Biochemist: The target is a DUF952 domain-containing protein from Streptomyces: MLLHVVPSAVWSAAPDAPYAPGSLATEGFVHCSADEASALVVAEARYRDVPGPLLVLVIDEERLAGEVRWEGSGGTLFPHVYGPIERDAVTRVLEVRRDADGRARELTPRA

The starting binder is a nanobody: EVQLVESGGGLVQPGGSLRLSCAASGFDIVYYDMSWVRQAPGKGLEWIGTIRLGGRTYYNPSLKSLVTISRDNSKNTLYLQMNSLRAEDTATYYCAANEGDSIALRTLKFQYWGQGTTVTVSS

The predicted pose of the binder on its target:
């Protein structure tokens, strides 16, 4: 399973289309995380002060049309999806719980 | 229906100042990296700077002393303040946006582009 951090407002903006984040335009692929700990690091580092609900998409890579490549430097590889994320490839949506200081503490099921 | 519409361009004398605006619709700029890019006549694109979705700003080092990028999230509007303008600052100025998942900072590839506003610096 792959994980992807996205603000709720961004995720909901075009619900009838595959999700095509900005990294597709700028880098050619979608940044994903391999596990919850890595997703929380991204949520805190990138989205700390971003208002509103912050989500983590749980993605079944077998449902993606795009190729998944494991890429990176420094001996750590991260999953990159070379294509948009089909909505039916998202099997769960989790929410990031942030504390008063904006730190990303855990992922909780979305009600 | 995403749109970025720049305004505030025009003719200005050398040494003058100008404030450009970029009104965004169809998305909330608070979730996006917002950038200014310019193109002088007959030249390629030049990245001016970016305000990231946390509010932190980054500038082209060659322009840092001349420009200030700000935003008003309640008006969904990006600003570029330019001071001490020179003839070489004559260009079309574009605002551009990428969703916050992009890690590319000094990029000329954007998810959304404005149509541009022209600034002419001439005596």
């Amino acid at each position: 399973m792959l994980l992807h951090v996205v603000p709720s407002a961004v995720w909901s903006a075009a619900p009838d289309a595959p999700y095509a984040p900005g990294s597709l335009a700028t880098e050619g692929f979608v940044h994903c995380s391999a596990d919850e700990a890595s997703a929380l690091v991204v949520a805190e580092a990138r989205y700390r002060d971003v208002p509103g609900p912050l989500l983590v998409l749980v993605i079944d890579e077998e449902r993606l049309a795009g190729e998944v490549r494991w890429e990176g430097s420094g001996g750590t590889l991260f999953p990159h999806v070379y294509g948009p994320i089909e909505r039916d490839a998202v099997t769960r949506v989790l929410e990031v719980r942030r504390d008063a200081d904006g730190r990303a503490r855990e992922l909780t099921p979305r009600a | 229906e995403v749109q970025l519409v720049e305004s505030g361009g025009g003719l200005v004398q050398p040494g003058g100042s100008l404030r450009l605006s970029c009104a965004a619709s169809g998305f909330d700029i608070v979730y996006y990296d917002m950038s200014w890019v310019r193109q002088a006549p007959g030249k390629g694109l030049e990245w001016i700077g970016t305000i990231r979705l946390g509010g932190r700003t980054y500038y082209n080092p060659s322009l840092k002393s001349l420009v200030t990028i700000s935003r008003d999230n309640s008006k969904n509007t990006l600003y570029l303040q330019m001071n001490s303008l020179r003839a070489e600052d004559t260009a079309t100025y574009y605002c551009a946006a990428n969703e916050g998942d992009s890690i590319a900072l000094r990029t000329l590839k954007f998810q959304y582009w404005g149509q541009g506003t022209t600034v002419t610096v001439s005596s």

How does it sit?

Structural biologist: All structures and binding effects here are computed rather than measured. Numbering runs sequentially along each chain, without an antibody scheme. In CDR1, the binder's Y31 lies against target P7, A9, V10, V50 and P51, while its D33 forms a salt bridge with target R46. In CDR2, L53 covers target R46, Y47 and V50. CDR3 runs past target Y19, P21, S23, T26 and E27, making side-chain and backbone hydrogen bonds.

Biochemist: If G100W goes into the binder's CDR3, is the complex more or less stable?

Structural biologist: Far less stable, by prediction. The glycine backbone hydrogen-bonds to target R46, and the tryptophan variant cannot be placed reliably. Such a large ring may not fit the loop as it stands.

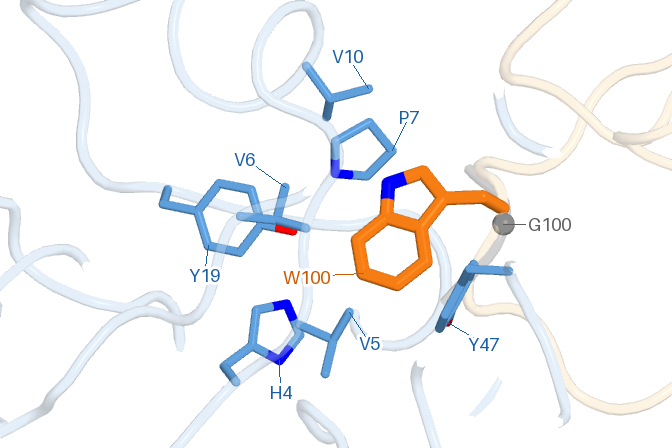
G100W, with the old side chain in gray, the new one in orange and target residues, including V6, P7, Y19 and Y47, in blue. Throughout, dashed lines are the polar contacts of just the one model drawn; a bond that most other predictions lack is treated as absent in the text.

Biochemist: Does Y31R improve binding over the working design, still our starting sequence?

Structural biologist: No, predicted binding declines sharply. Tyrosine covers a nonpolar patch and hydrogen-bonds to the backbone of target P51. Arginine yields no dependable arrangement, plausibly because its charge suits that patch poorly.

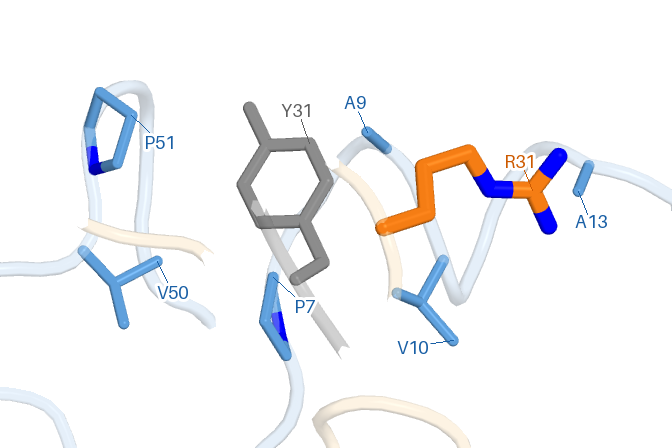
Y31R beside target P7, A9, V10, V50 and P51.

Biochemist: Does a variant with R52Q in CDR2 and Q111H in CDR3 bind less or more avidly?

Structural biologist: Much less avidly, as modelled. Binder R52 sits near the like charge of target R46, and binder Q111 grazes target A20, G22 and A25. Removing a repulsion sounds helpful, but the variant's placement is uncertain, and neither edit can be blamed alone.

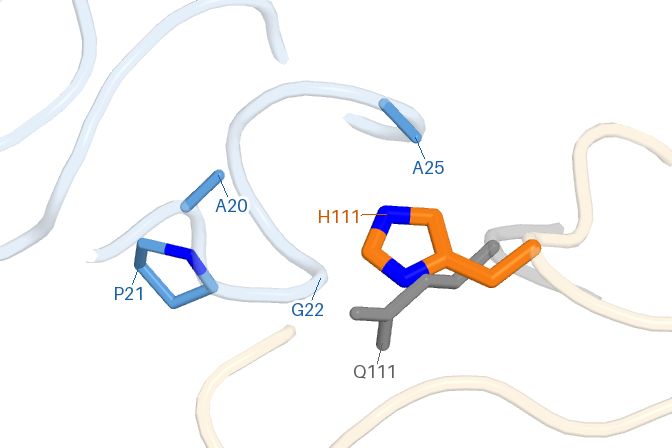
Q111H beside target A20, P21, G22 and A25.

Biochemist: Would you expect E99F, in CDR3, to destabilise the complex?

Structural biologist: Yes, I expect severe destabilisation. Glutamate rests against target V10, Y19 and P21 and hydrogen-bonds to that tyrosine. No convincing complex emerges with phenylalanine, whose rigid ring may crowd the site.

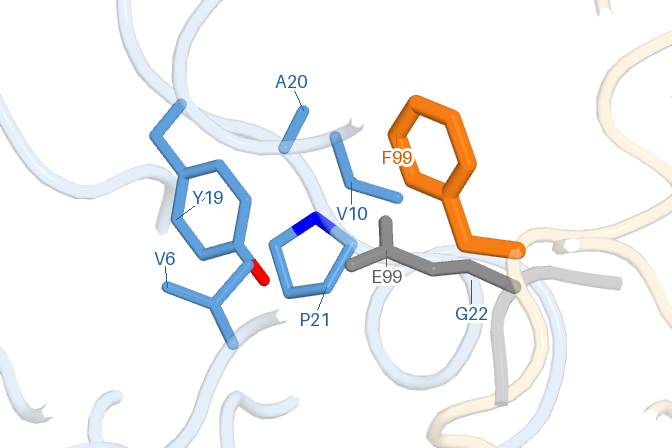
E99F among target V10, Y19 and P21.

Biochemist: True or false: Y31M with T107Y would outperform the working design.

Structural biologist: False, it is predicted to underperform badly, with no settled binding mode. Methionine lacks the ring and hydroxyl of binder Y31, while tyrosine adds bulk where CDR3's T107 only brushes target T26. Either edit could be responsible.

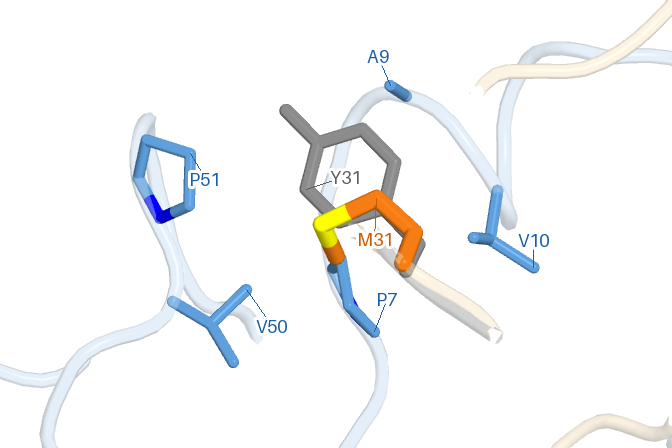
Y31M, laid onto the earlier design's pose, near target P7, V10, V50 and P51.

Biochemist: True or false: G100F strengthens binding.

Structural biologist: False; computed binding gets far weaker. As with tryptophan, the geometry is too uncertain to tell whether the backbone bond to target R46 survives. Another large ring may be hard to accommodate here.

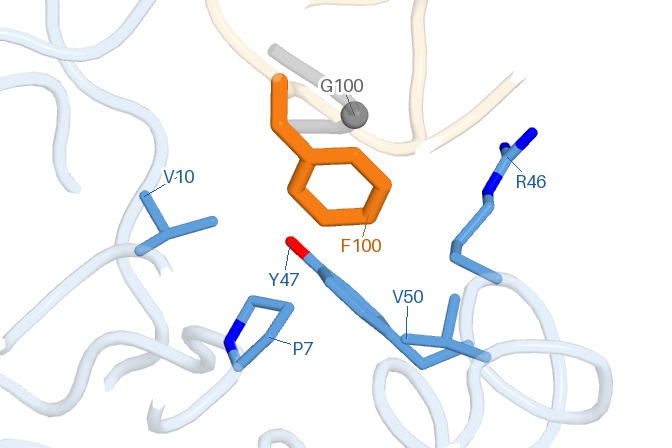
G100F near target P7, V10, R46 and Y47.

Biochemist: With S102E in CDR3, is the complex more or less stable?

Structural biologist: Much less stable in the prediction. Serine nestles against target S23 and hydrogen-bonds to target T26 and, through its backbone, R46. The variant has no trustworthy placement; a longer, negative side chain may be unwelcome near target E27.

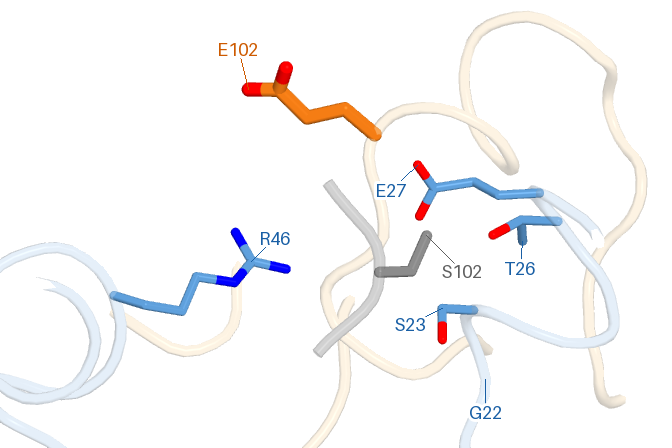
S102E, laid onto the earlier design's pose, beside target S23, T26, E27 and R46.

Biochemist: Does E99G improve binding?

Structural biologist: Yes, predicted binding improves, and this becomes the working design. Glycine gives up the contacts with target V10, Y19 and P21 and merely skims target G22, while binder I103 gains contact with target R46. Those contacts hardly explain the gain. Perhaps glycine relaxes the loop or avoids burying a charge.

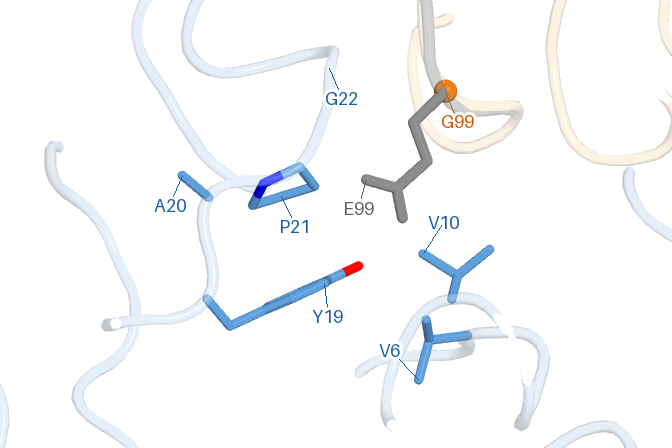
E99G with target V10, Y19, P21 and G22.

Biochemist: On that background, does G100L bind less or more avidly?

Structural biologist: Less avidly, by prediction. Glycine now only grazes target R46 and Y47; leucine makes a backbone hydrogen bond to the former and leans on the latter. However, binder L53 trades target Y47 for D49, and binder Q111 loses a hydrogen bond to the target's A20 backbone. Those shifts may outweigh the local gain.

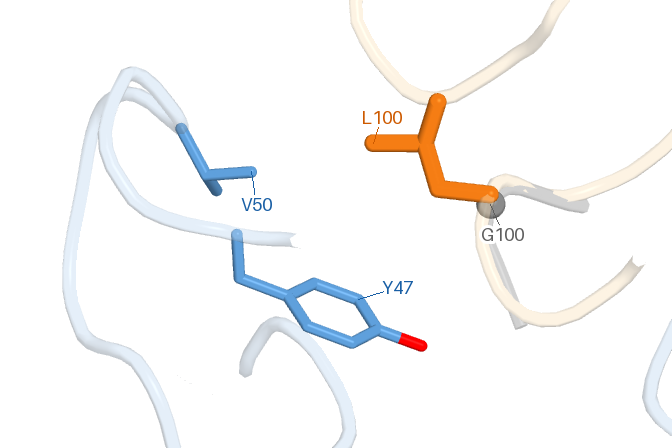
G100L beside target Y47 and V50.

Biochemist: Would you expect S102Y to destabilise the complex?

Structural biologist: Yes, the predicted loss is large. Serine hydrogen-bonds to target T26, whereas tyrosine leaves the binding mode unresolved. It keeps a hydroxyl, but on a ring probably too long for this spot.

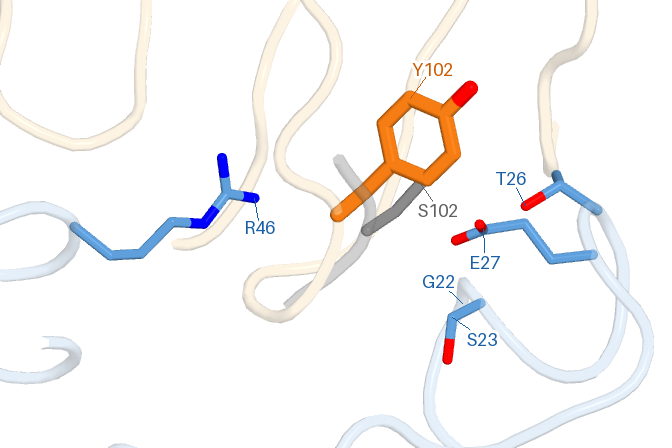
S102Y near target S23, T26, E27 and R46.

Biochemist: True or false: D101L, in CDR3, would outperform the working design.

Structural biologist: False, it falls far behind in the predictions. Aspartate hydrogen-bonds to the backbone of target G22 and S23 and to that serine's side chain, much like a cap on the start of a helix. Leucine's side chain cannot do this, and no credible complex emerges.

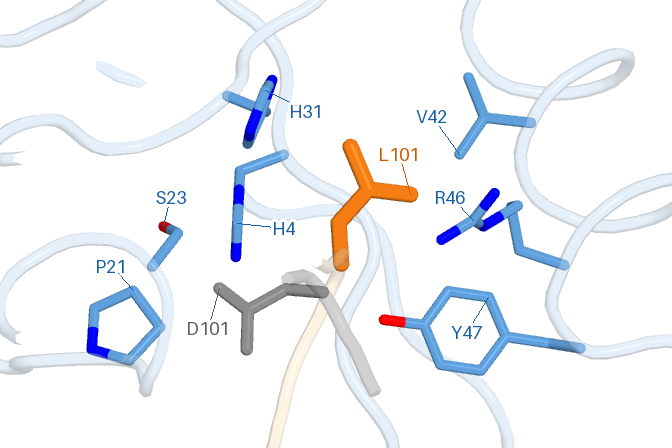
D101L among target P21, S23, R46 and Y47.

Biochemist: True or false: S102H strengthens binding.

Structural biologist: False; modelled binding gets weaker. Histidine keeps the hydrogen bond to target T26 and adds one to target E27, but binder Q111 again loses its bond to target A20. The larger residue may nudge the loop out of position.

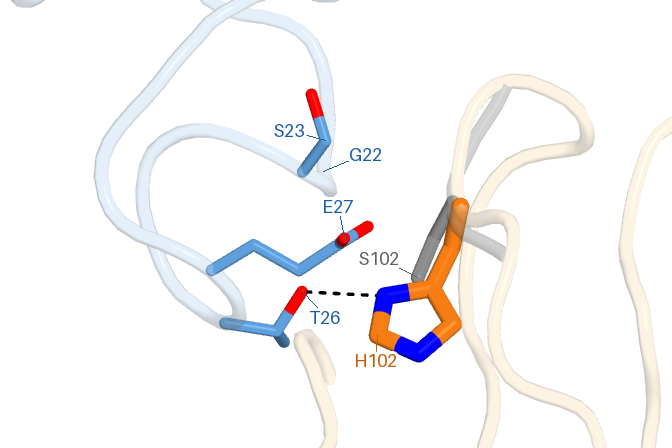
S102H beside target S23, T26 and E27.

Biochemist: If D101F goes in, is the complex more or less stable?

Structural biologist: Far less stable, as computed, and its structure is uncertain. Like leucine, phenylalanine cannot replace aspartate's hydrogen bonds around target G22 and S23, suggesting that nonpolar bulk is no substitute.

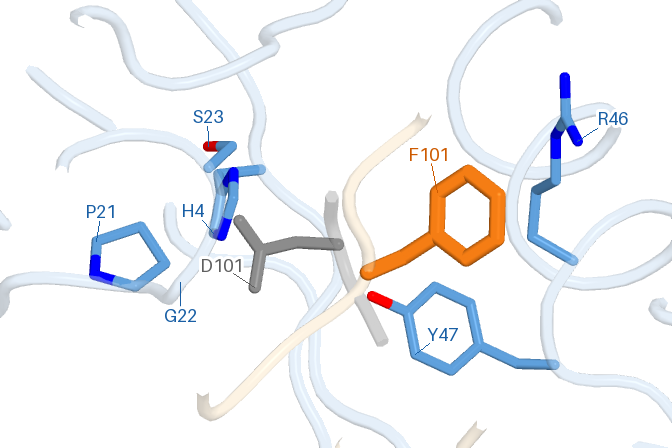
D101F near target P21, G22, S23 and Y47.

Biochemist: Does Q111K improve on the working design?

Structural biologist: No, predicted binding declines steeply. Glutamine lies against target G22 and bonds to the backbone of target A20. The lysine variant cannot be positioned with confidence; this stretch may prefer a neutral amide to a longer, charged group.

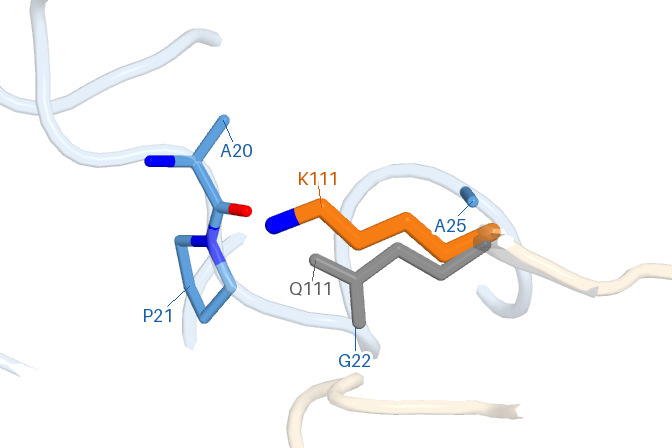
Q111K, laid onto the earlier design's pose, beside target A20, G22 and A25.

Biochemist: Does G100H bind less or more avidly?

Structural biologist: More avidly, by prediction, so it joins E99G in the working design. Where glycine makes only glancing contact, histidine fits against target V6, P7 and Y47. Its side chain hydrogen-bonds to target Y19 and Y47, and its backbone to target R46 and Y47. Binder D33 regains its salt bridge, although binder D101, S102 and I103 each give up a hydrogen bond. A compact polar ring seems to satisfy the tyrosines as leucine cannot. The tryptophan and phenylalanine steps still have binder E99, so they are not clean comparisons.

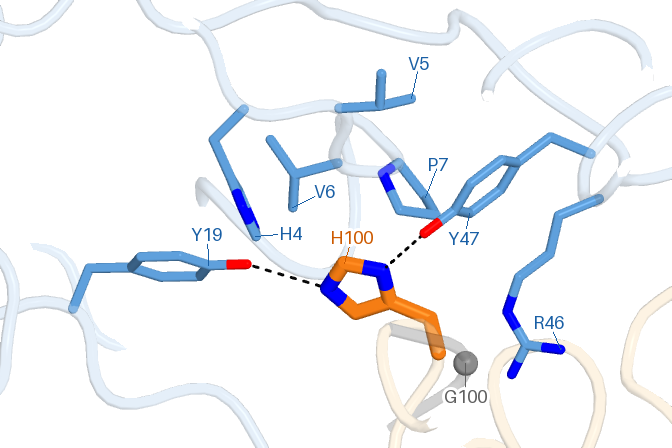
G100H among target V6, P7, Y19, R46 and Y47.

Biochemist: Would you expect L53Y, in CDR2, to destabilise the complex?

Structural biologist: Yes, heavily, according to the prediction. Leucine sits against target R46, Y47 and V50, and tyrosine gives no reliable fit. That surface may suit a compact aliphatic group better than a long, flat ring.

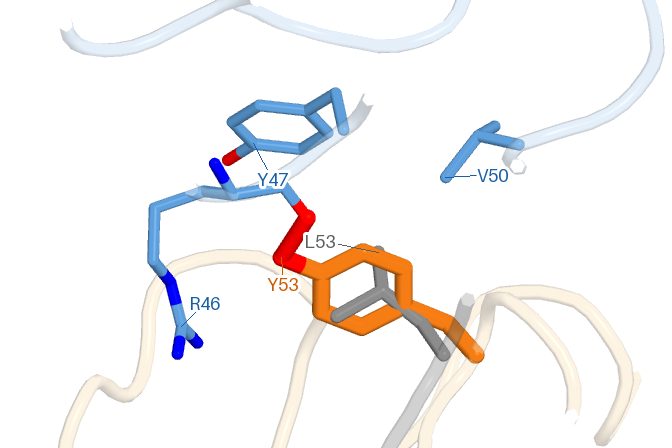
L53Y beside target R46, Y47 and V50.

Biochemist: True or false: I103Y with A104L, both in CDR3, would outperform the working design.

Structural biologist: True, predicted binding improves, and both edits are carried forward. Tyrosine keeps isoleucine's contact with target H31, reaches target R46 and restores a backbone hydrogen bond to target E27. Leucine also meets that glutamate, where alanine has no steady contact, while binder L53 loses touch with target R46. Broader coverage may explain the gain, but this step cannot divide the credit.

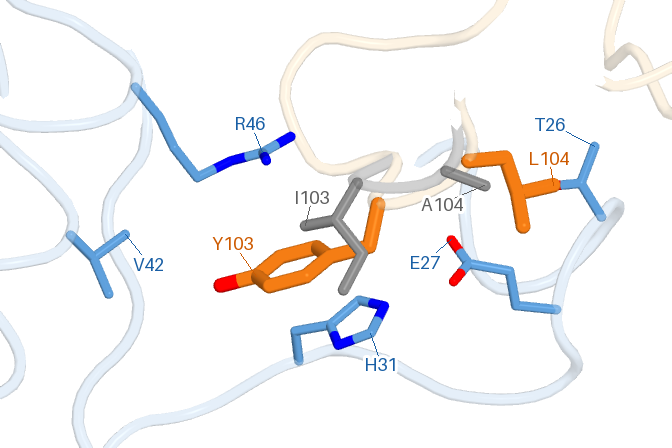
I103Y and A104L with target E27, H31 and R46.

Biochemist: True or false: K109T, in CDR3, strengthens binding.

Structural biologist: False; computed binding is essentially unchanged, so lysine stays. Threonine settles against target T26, which lysine only brushes, but binder Q111 loses contact with target G22. The changes may cancel.

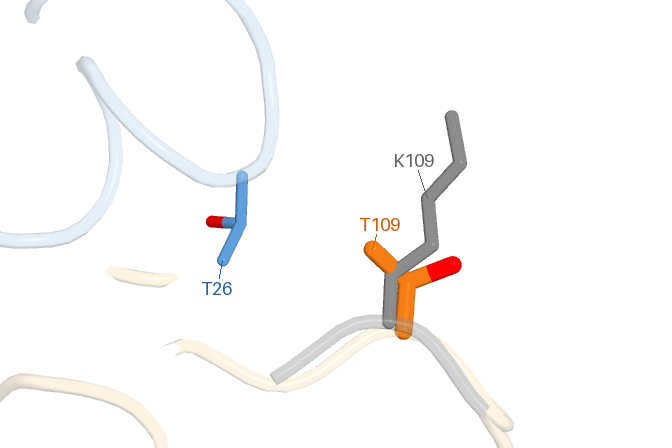
K109T beside target T26.

Biochemist: Which design is best overall?

Structural biologist: The one carrying E99G, G100H, I103Y and A104L, predicted to bind far better than the start, with a confidently modelled interface: EVQLVESGGGLVQPGGSLRLSCAASGFDIVYYDMSWVRQAPGKGLEWIGTIRLGGRTYYNPSLKSLVTISRDNSKNTLYLQMNSLRAEDTATYYCAANGHDSYLLRTLKFQYWGQGTTVTVSS

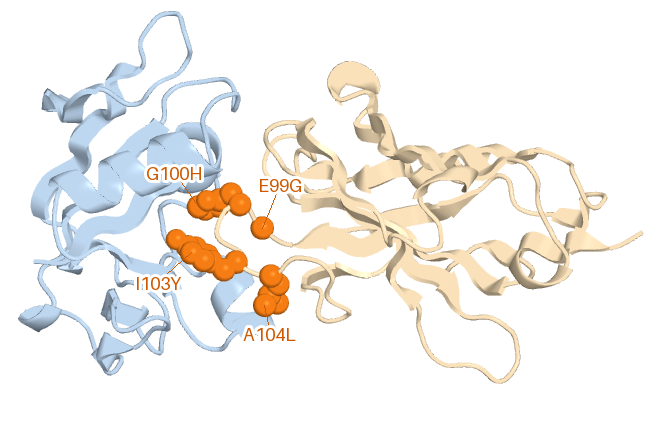
The whole final complex, with the target in pale blue, the binder in pale orange and side chains that differ from the start as orange spheres.

Biochemist: What does this target want from a binder?

Structural biologist: The predictions favor tyrosine at binder position 31 over the target's proline- and valine-rich patch, and leucine at 53 against target Y47 and V50. In CDR3, they favor glycine at 99, histidine at 100 to bond with target Y19 and Y47, aspartate at 101 for target G22 and S23, and a small serine at 102. Tyrosine at 103 and leucine at 104, as a pair, cover target H31, R46 and E27, while glutamine at 111 suits the edge near target G22.

They argue against arginine at binder position 31, tyrosine at 53, phenylalanine at 99, bulky hydrophobic groups at 100 or 101, larger residues at 102 and lysine at 111. Extra local contacts are not enough on their own: the favored side chains match the nearby polar groups and leave the rest of the interface largely in place.